Student: The target is a 4Fe-4S binding protein, and the starting binder is an antibody Fv with a heavy chain (HC) and a light chain (LC), each numbered straight along its own sequence.
Target sequence: MASAGFDKEFSLKRCEVFVNEEFCKGCGICVHFCPREAIVLSEDFNSKGVNVPVPAHMEKCTGCRLCELYCPDFAIAVQEVT
Starting binder: VH: QVQLQESGPGLVAPSQSLSITCTVSGFSLTRYVVNWVRQPPGKGLEWLGMIFPGGTTGYNSALKSRLSISKDNSKSQVFLKMNSLHTDDTARYYCARSTGISMFYWGQGTTLTVSS VL: DIVLTQSPASLSASVGETVTITCRASGNVDRFFAWYQQKQGKSPQLLVYYTDDLGDGVPSRFSGSGSGTQYSLKINSLQPEDFGSYYCQHDELFTSTFGGGTKLEIK

In silico complex, binder last:
């Protein structure tokens, strides 16, 4: 958190999170164990009636992959972007 | 405003069962974990269990055989049930909403006394 | 199951002093660690989460630190309103644990 701003030039690592909504059941485990709160559950239900993880604050993601590791439905994955 | 409010019977006899209700407002139970925590008079905090947005529960392993946590999302209520009460179960019972692992919002708690 | 050993159990200090409360975990908790304050007659309130992030509205005189199995809460320039009890807390998969607590008394 030493950046004077949020300039992309100084970002050393970026991650993206991908959610397969066909598999996701809205359990909330991934959000619970996200240490930086980079993901949250959506405010609105999706077409299947589920609140799903959304990448609301991915600038906070450290790439720890805990969300991916703990998902019991294999519905979330983390990928480093180059 | 996020609020949690516990309500329960106040006084219960030993060997009976307890039911305490946590009524929440300002958030949906489909988005946040709710915890149950108790505190015996003059003693520390003891985590009892949690319920996830999808309904998965976790319990304190020492109390697991006697505890059940459930919820009604449409009524914004979380329920704690405890069987086979003993006088050692006398405590203030709290519900609390987590953000991540941390309990950012607490109810004021309700006192349960287990006495013959 | 992770056991949290919190020390000291009680602590007496003067206004303006700096105090440190420690919590040792029986296994690596990977910084998933929080601290709570409980004033007499009140519900607990979050102070620090994820080892060193301050909760909303928490004064900057509070700070957390630690890694692995060793974690600390530091209160700089102790104020009269800081007396009460302090608890450390950790989650692991579907379970949570509090430390035994530290009662902080102001001289």
Every structure here, and every gain, loss or lack of change, is a computed estimate and not a measurement.

Student: Round one makes two mutations to the starting design, HC Thr30Leu + HC Thr99Tyr. Is the pair a gain-of-affinity change?

Tutor: No, it is predicted to reduce affinity. Thr30, in CDR-H1, hydrogen-bonds to the target's Asn51, while Thr99, in CDR-H3, only grazes the target's Glu37. The model finds no reliable placement for the variant, so its new contacts can't be read. Leucine cannot hydrogen-bond through its side chain, so losing the Asn51 bond may be part of the cost, but the two mutations aren't separated. The starting design stays the best so far.

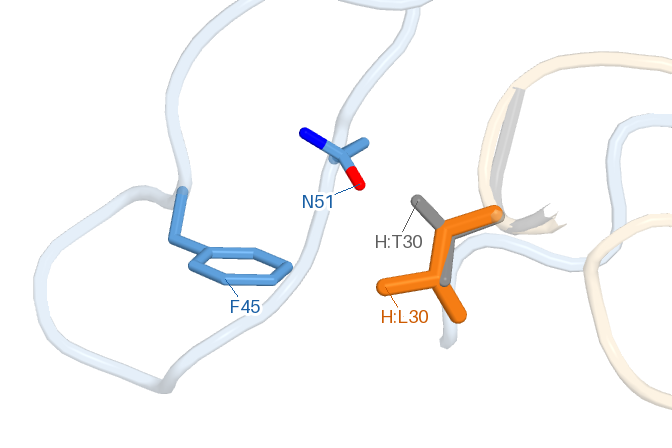
HC Thr30Leu, with the old side chain in gray, the new one in orange and the target's Phe45 and Asn51 in blue. Only one of the repeated predictions is pictured each time, with dashes for its possible hydrogen bonds; a bond that most other predictions lack is treated as absent in the text.

Student: Next, HC Gly54Lys + LC Phe32Tyr. What is the binding consequence?

Tutor: Much reduced binding, by prediction. Gly54, in CDR-H2, shares a backbone-to-backbone hydrogen bond with the target's Cys27. LC Phe32, in CDR-L1, sits against the target's Phe33, Pro35 and Leu66. Again the variant has no trustworthy pose. Lysine brings a long charged chain to a spot where glycine has none, and tyrosine brings a polar hydroxyl to a greasy contact. Either could plausibly hurt, and this round can't say which does. Neither is kept.

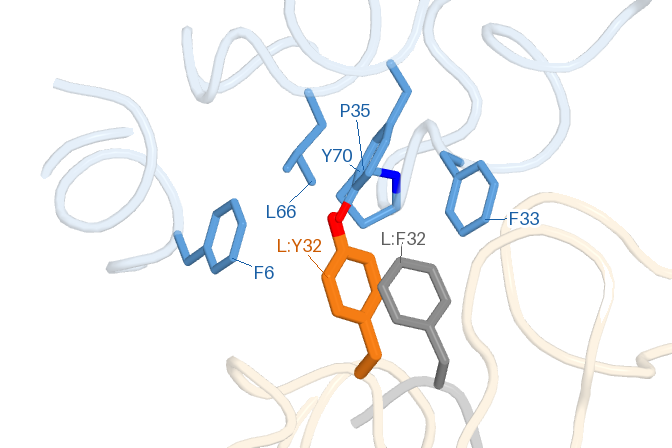
LC Phe32Tyr, with the target's Phe6, Phe33, Pro35, Leu66 and Tyr70.

Student: Would HC Phe104Arg + LC Arg31Gly hurt how this binder sticks to the target?

Tutor: No, it's predicted to help, and both mutations carry forward in a new best design. Phe104, in CDR-H3, only grazes the target's Glu37; Arg104 forms a salt bridge with it. LC residue 31, in CDR-L1, has no steady target contact before or after. LC Tyr49 also gains contact with Glu37, while HC Val33 lets go of the target's His32. Opposite charges meeting at Glu37 is the likeliest reason, though losing LC Arg31 could contribute too.

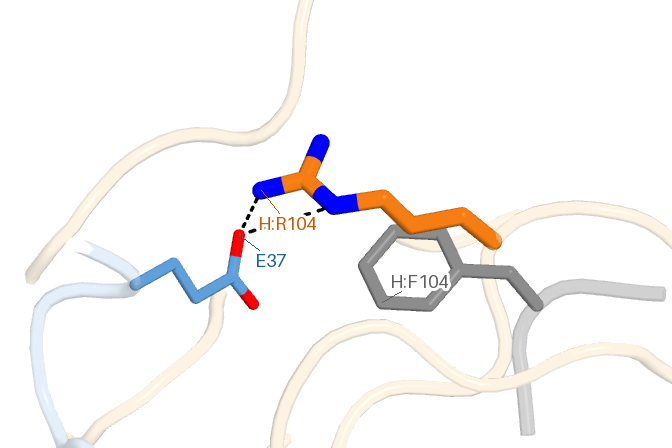
HC Phe104Arg, with the target's Glu37.

Student: Now LC Asp91Phe alone. Is it expected to increase affinity for the target?

Tutor: No; no real change is expected, so the best design so far keeps Asp91. That residue, in CDR-L3, touches the target's His32 and hydrogen-bonds to it. Phe91 keeps the touch but loses the bond. Elsewhere, HC Val33 regains His32 and HC Thr99 picks up a hydrogen bond to Glu37. The broad aromatic ring may make up for the lost polar contact.

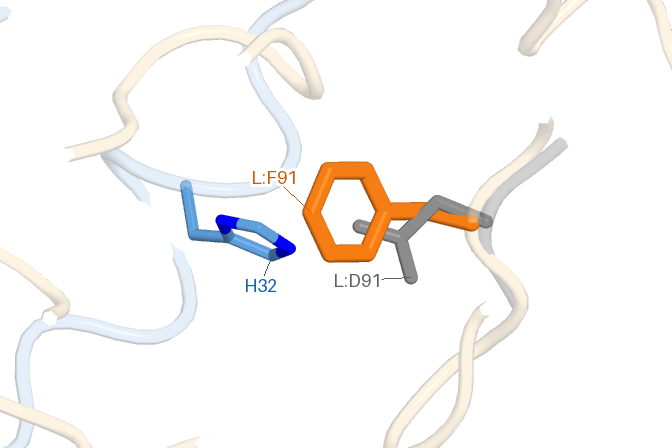
LC Asp91Phe, with the target's His32.

Student: After HC Pro53Leu + LC Asp91Ser, how well does the binder bind?

Tutor: Probably much less well than before. Pro53, in CDR-H2, rests against the target's Cys27, Gly28 and Leu41, and LC Asp91 has the His32 contacts we just met. The model can't place this variant with confidence. Leucine is greasy like proline but more flexible, so it may fill that spot less neatly. With two mutations in play, the blame stays open. Both are dropped.

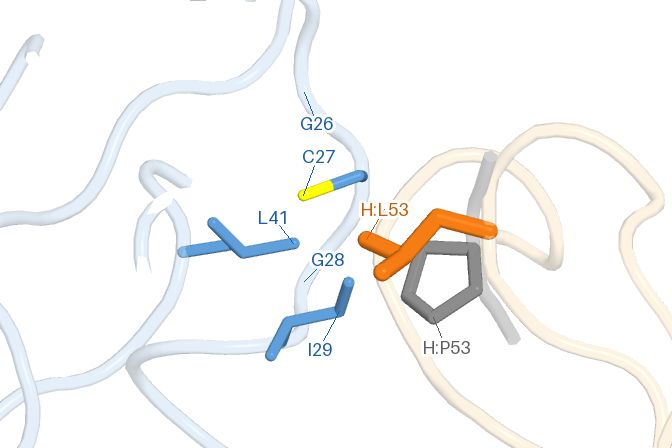
HC Pro53Leu, with the target's Gly26, Cys27, Gly28, Ile29 and Leu41.

Student: What about HC Arg104Tyr + LC Leu93Phe: a gain-of-affinity pair?

Tutor: No, affinity is predicted to be about unchanged, and the best design so far stands. Tyr104 swaps the salt bridge with Glu37 for a hydrogen bond and direct contact. LC Leu93, in CDR-L3, lies against the target's Phe33; Phe93 touches Phe33 and Tyr70 only lightly. HC Met50 gains His32 and LC Phe94 gains Phe33, while HC Ile101 loses its backbone bond with His32. Tyrosine's hydroxyl probably lets it stay useful beside Glu37 without a charge.

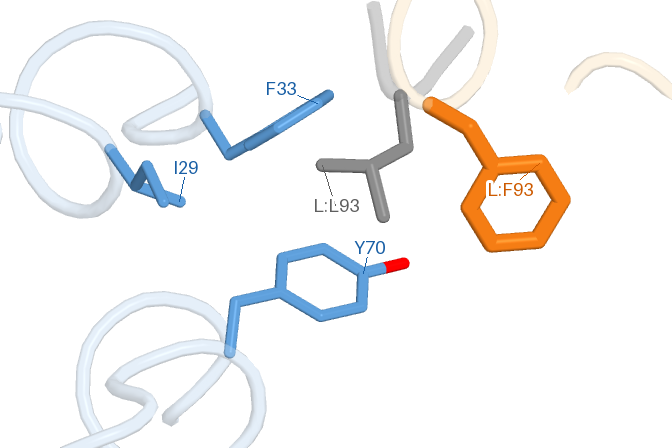
LC Leu93Phe, with the target's Ile29, Phe33 and Tyr70.

Student: Then HC Gly100Lys + LC Leu93Val. What does that do to binding?

Tutor: It is predicted to reduce it greatly. Gly100, in CDR-H3, hydrogen-bonds through its backbone to the target's His32. Lys100 loses that and forms a salt bridge with Glu37 instead. LC Val93 still touches Phe33 and adds Tyr70, so the light-chain contact looks intact. Glu37 already has Arg104 as a partner, so a second positive charge may add little to offset the lost His32 bond. The two mutations remain unseparated, and neither is kept.

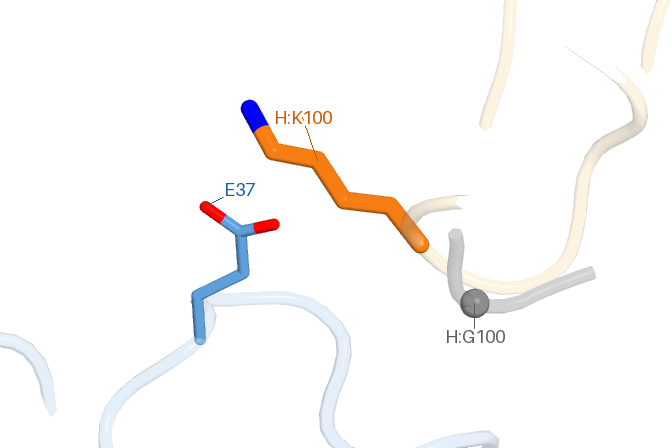
HC Gly100Lys, with the target's Glu37.

Student: HC Thr99Arg puts a positive charge in the same loop. Would it hurt?

Tutor: Likely no real effect, according to the prediction, so Thr99 stays. Thr99 simply touches Glu37. Arg99 keeps that contact, adds a salt bridge, and hydrogen-bonds through its side chain to Glu37's backbone. Meanwhile HC Ile101 loses its backbone bond with His32. Arg104 already answers Glu37's charge, which may be why the extra contacts bring no net gain.

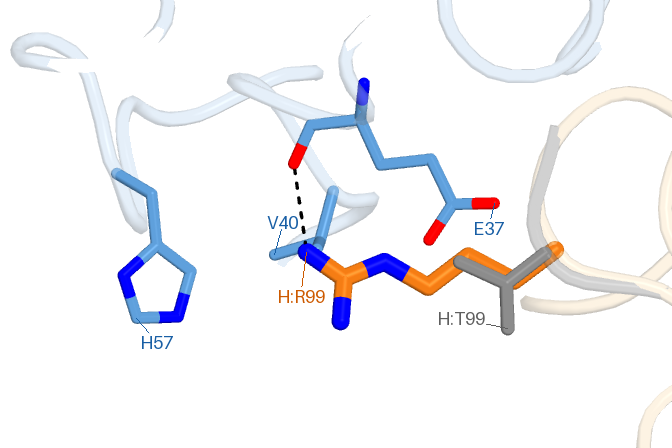
HC Thr99Arg, with the target's Glu37, Val40 and His57.

Student: Is LC Tyr49Phe expected to increase affinity?

Tutor: No; no change is expected, and Tyr49 is retained. This framework residue lies against the target's Glu37, and so does its replacement. The only thing removed is the hydroxyl, so in this design the ring probably matters more than that polar group.

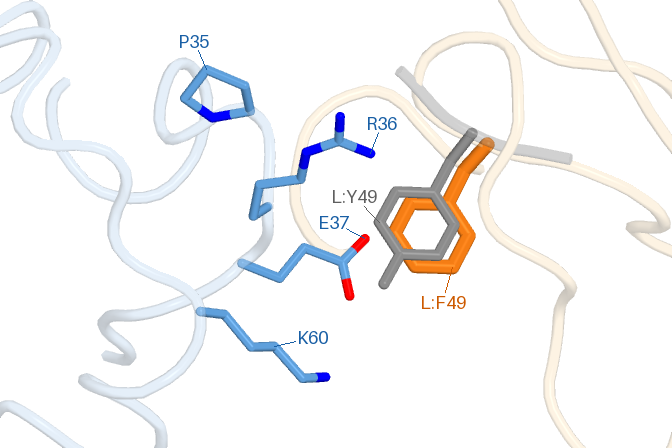
LC Tyr49Phe, with the target's Pro35, Arg36, Glu37 and Lys60.

Student: LC Asp91Ser returns, this time by itself. How well does the binder bind now?

Tutor: Probably better than before, and Ser91 carries forward in the new best design. That is odd on contacts alone: Asp91's hydrogen bond to His32 disappears, and Ser91 only skims His32 and Phe33. HC Val33 does regain contact with His32, but that hardly settles it. One guess is that a small, uncharged residue avoids the cost of holding a charge near greasy Phe33. The result also shifts suspicion for the earlier failed pair onto HC Pro53Leu, though the background there was the same and only the pairing differed.

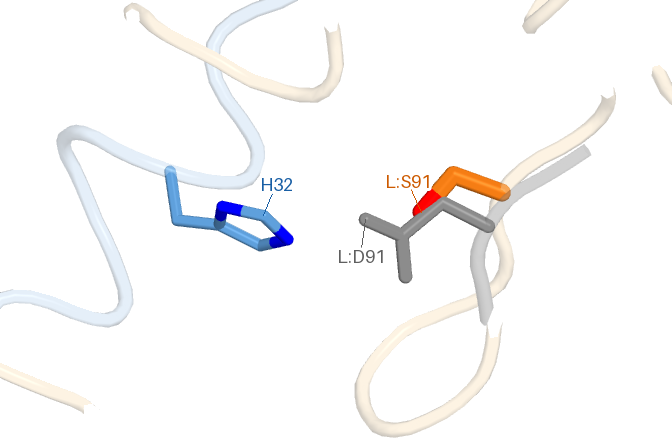
LC Asp91Ser, with the target's His32.

Student: Starting from Ser91, is LC Tyr49Asn + LC Ser91Tyr a gain-of-affinity pair?

Tutor: No, it is predicted to reduce affinity. Asn49 gives up Tyr49's contact with Glu37 and hydrogen-bonds through its side chain to the backbone of the target's Pro35. Tyr91 makes no steady target contact, and HC Ser102 loses a hydrogen bond to Glu37. Asparagine lacks the aromatic ring that phenylalanine preserved at position 49, which may matter, but Ser91Tyr could be at fault as well. Both are rejected.

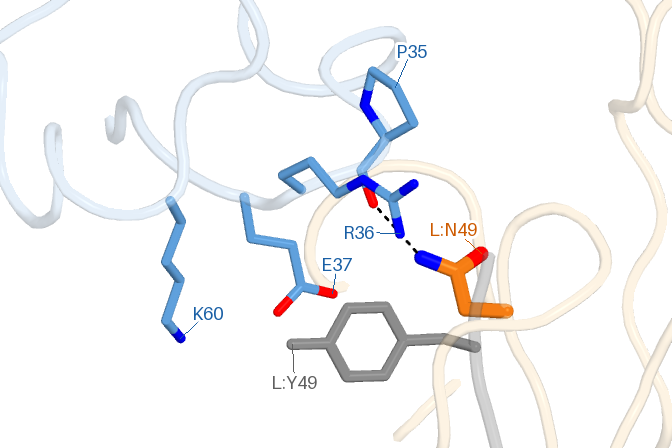
LC Tyr49Asn, with the target's Pro35, Arg36, Glu37 and Lys60.

Student: And the consequence of HC Ile101Leu + LC Tyr50Arg?

Tutor: Much reduced binding, by prediction. HC Ile101, in CDR-H3, shares a backbone-to-backbone hydrogen bond with His32; Leu101 loses it, though its side chain touches His32 and Phe33. LC Tyr50, in CDR-L2, lies against the target's Pro35 and Arg36. Arg50 still does, but now two positive charges sit close together, a likely source of repulsion. LC Phe32 also loses Phe33. The pair can't be split, and neither mutation is kept.

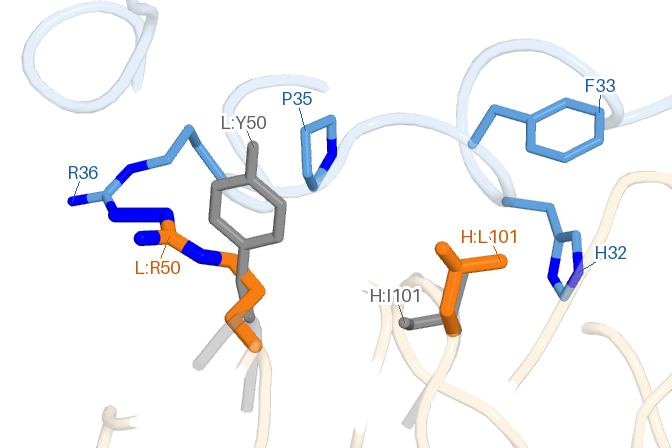
HC Ile101Leu and LC Tyr50Arg, with the target's His32, Phe33, Pro35 and Arg36.

Student: Would HC Ile101Thr + HC Arg104Tyr hurt how this binder sticks?

Tutor: Likely no real effect, so the best design so far is unchanged. Thr101 keeps the backbone bond with His32 and adds side-chain contact with His32 and Phe33. Tyr104 again trades the salt bridge with Glu37 for a hydrogen bond and contact, and HC Ser102 loses its bond to Glu37. Small gains and losses may cancel here, but the contacts can't prove it.

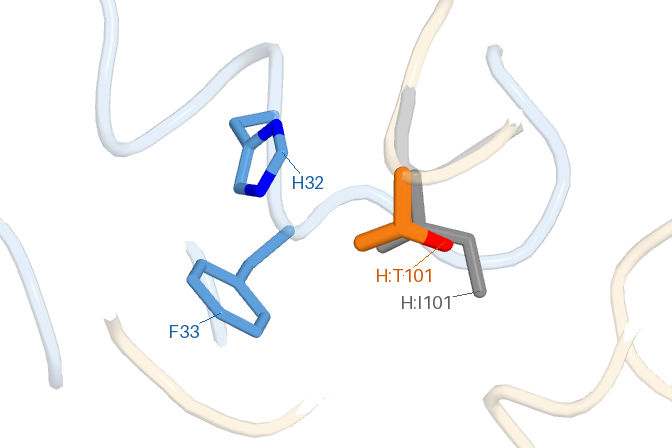
HC Ile101Thr, with the target's His32 and Phe33.

Student: Keep Arg104 this time, and try HC Ile101Thr + LC Val29Ala. Is affinity expected to increase?

Tutor: Yes, an increase is expected, and both mutations join the best design so far. Thr101 again holds the backbone bond and touches His32 and Phe33, and HC Met50 now reaches His32 too. LC residue 29, in CDR-L1, has no steady target contact either way. Threonine's small, partly polar side chain plausibly suits the spot beside His32, but a share from Val29Ala can't be ruled out.

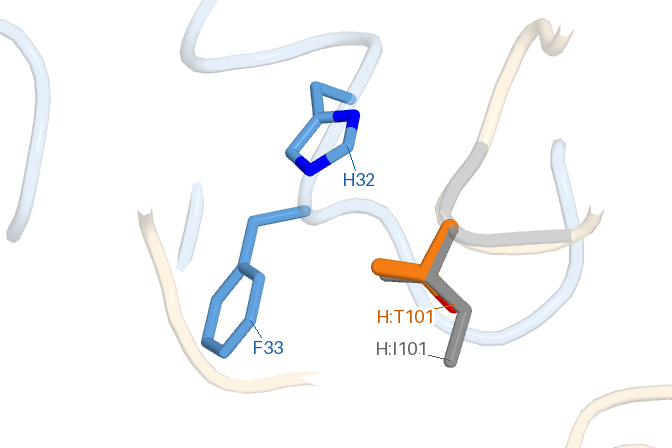
HC Ile101Thr, made alongside LC Val29Ala, with the target's His32 and Phe33.

Student: After HC Gly100His + LC Leu93Phe, how well does it bind?

Tutor: Probably much less well than before. His100 hydrogen-bonds to Glu37 and touches it, but Gly100's backbone bond to His32 is gone. LC Phe93 keeps Tyr70 and loses Phe33. LC Asp52 gains a salt bridge with the target's Lys8, while LC Tyr49 lets go of Glu37. As with lysine, a side chain at position 100 comes with loss of the His32 bond, which may be the main cost. Leu93Phe was in a neutral pair earlier, but it isn't cleared here. Neither is kept.

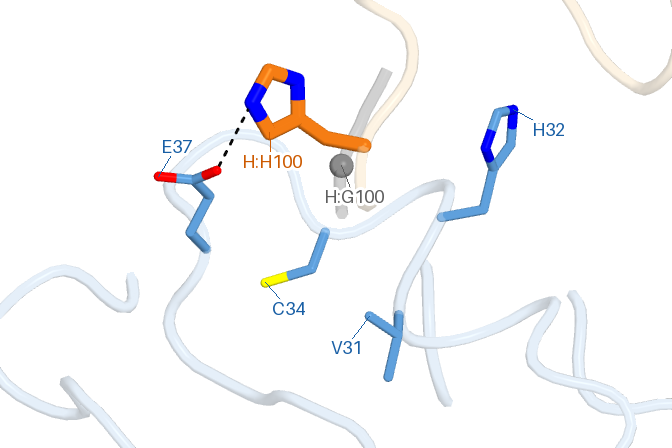
HC Gly100His, with the target's Val31, His32, Cys34 and Glu37.

Student: Is HC Thr101Glu + LC Asp53Asn a gain-of-affinity pair?

Tutor: No, it is predicted to reduce affinity sharply. Glu101 keeps the backbone bond and contact with His32 but loses Phe33. LC Asp53, in CDR-L2, has a salt bridge with the target's Arg36; Asn53 has only a hydrogen bond. HC Val33 and Met50 also lose His32. Giving up the charge pairing with Arg36 is a plausible cost, as is placing a charge near Phe33, and the round can't rank them. Thr101 and Asp53 stay.

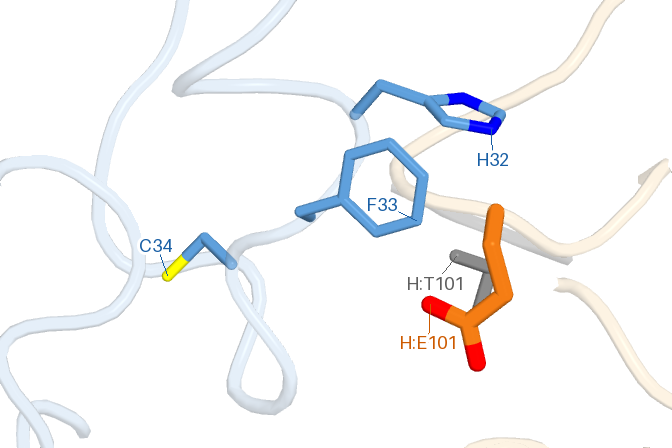
HC Thr101Glu, with the target's His32, Phe33 and Cys34.

Student: Last, LC Phe32Ile on its own. What is the binding consequence?

Tutor: Reduced binding, by prediction. Phe32 touches Phe33, Pro35 and Leu66, and Ile32 keeps no steady contact with the target. Isoleucine is greasy but smaller and not aromatic, so it probably can't fill the space the ring does. Phe32 stays.

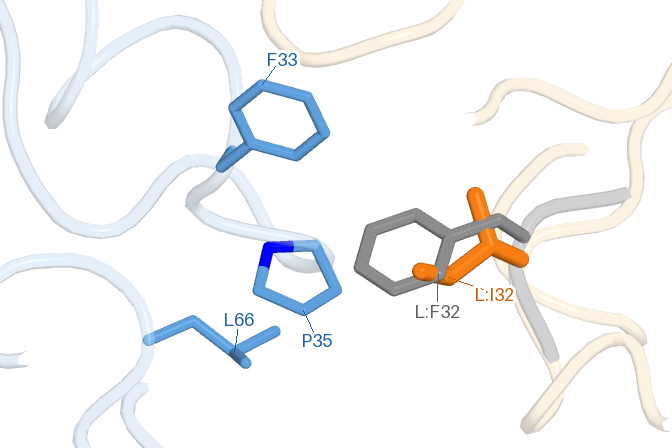
LC Phe32Ile, with the target's Phe33, Pro35 and Leu66.

Student: So which design finishes on top?

Tutor: The one from the HC Ile101Thr + LC Val29Ala round. Relative to the start it carries HC Ile101Thr and Phe104Arg, plus LC Val29Ala, Arg31Gly and Asp91Ser, and it is predicted to bind far better.
Final design: VH: QVQLQESGPGLVAPSQSLSITCTVSGFSLTRYVVNWVRQPPGKGLEWLGMIFPGGTTGYNSALKSRLSISKDNSKSQVFLKMNSLHTDDTARYYCARSTGTSMRYWGQGTTLTVSS VL: DIVLTQSPASLSASVGETVTITCRASGNADGFFAWYQQKQGKSPQLLVYYTDDLGDGVPSRFSGSGSGTQYSLKINSLQPEDFGSYYCQHSELFTSTFGGGTKLEIK

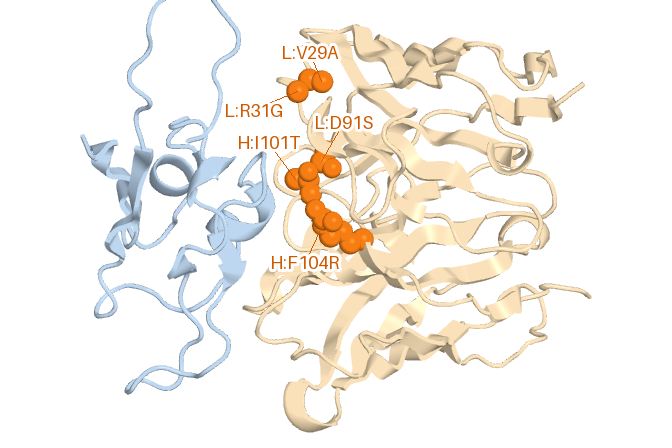
The whole final complex, with the target in pale blue, the binder in pale orange and the side chains that differ from the start as orange spheres.

Student: What does this target want from a binder?

Tutor: The predictions favor an aromatic, greasy anchor at LC 32, against Phe33, Pro35 and Leu66. Isoleucine alone weakens it, and tyrosine appeared only in a failed pair. Around His32, they favor glycine at HC 100 and a residue at HC 101 that keeps the backbone bond. Threonine does well there, while leucine and glutamate came in poor pairs.

At Glu37, arginine at HC 104 is a good partner and tyrosine looks a workable substitute, but piling on more positive charge brings no predicted gain. Beside it, LC 49 seems to want an aromatic ring. Near Arg36, keep the acid at LC 53 and be wary of positive charge at LC 50. At LC 91, small and uncharged serine beats aspartate, and phenylalanine merely matches aspartate.

Finally, treat HC Thr30, Pro53 and Gly54 as positions to leave alone. Changes there came only in losing pairs, so that is caution, not proof.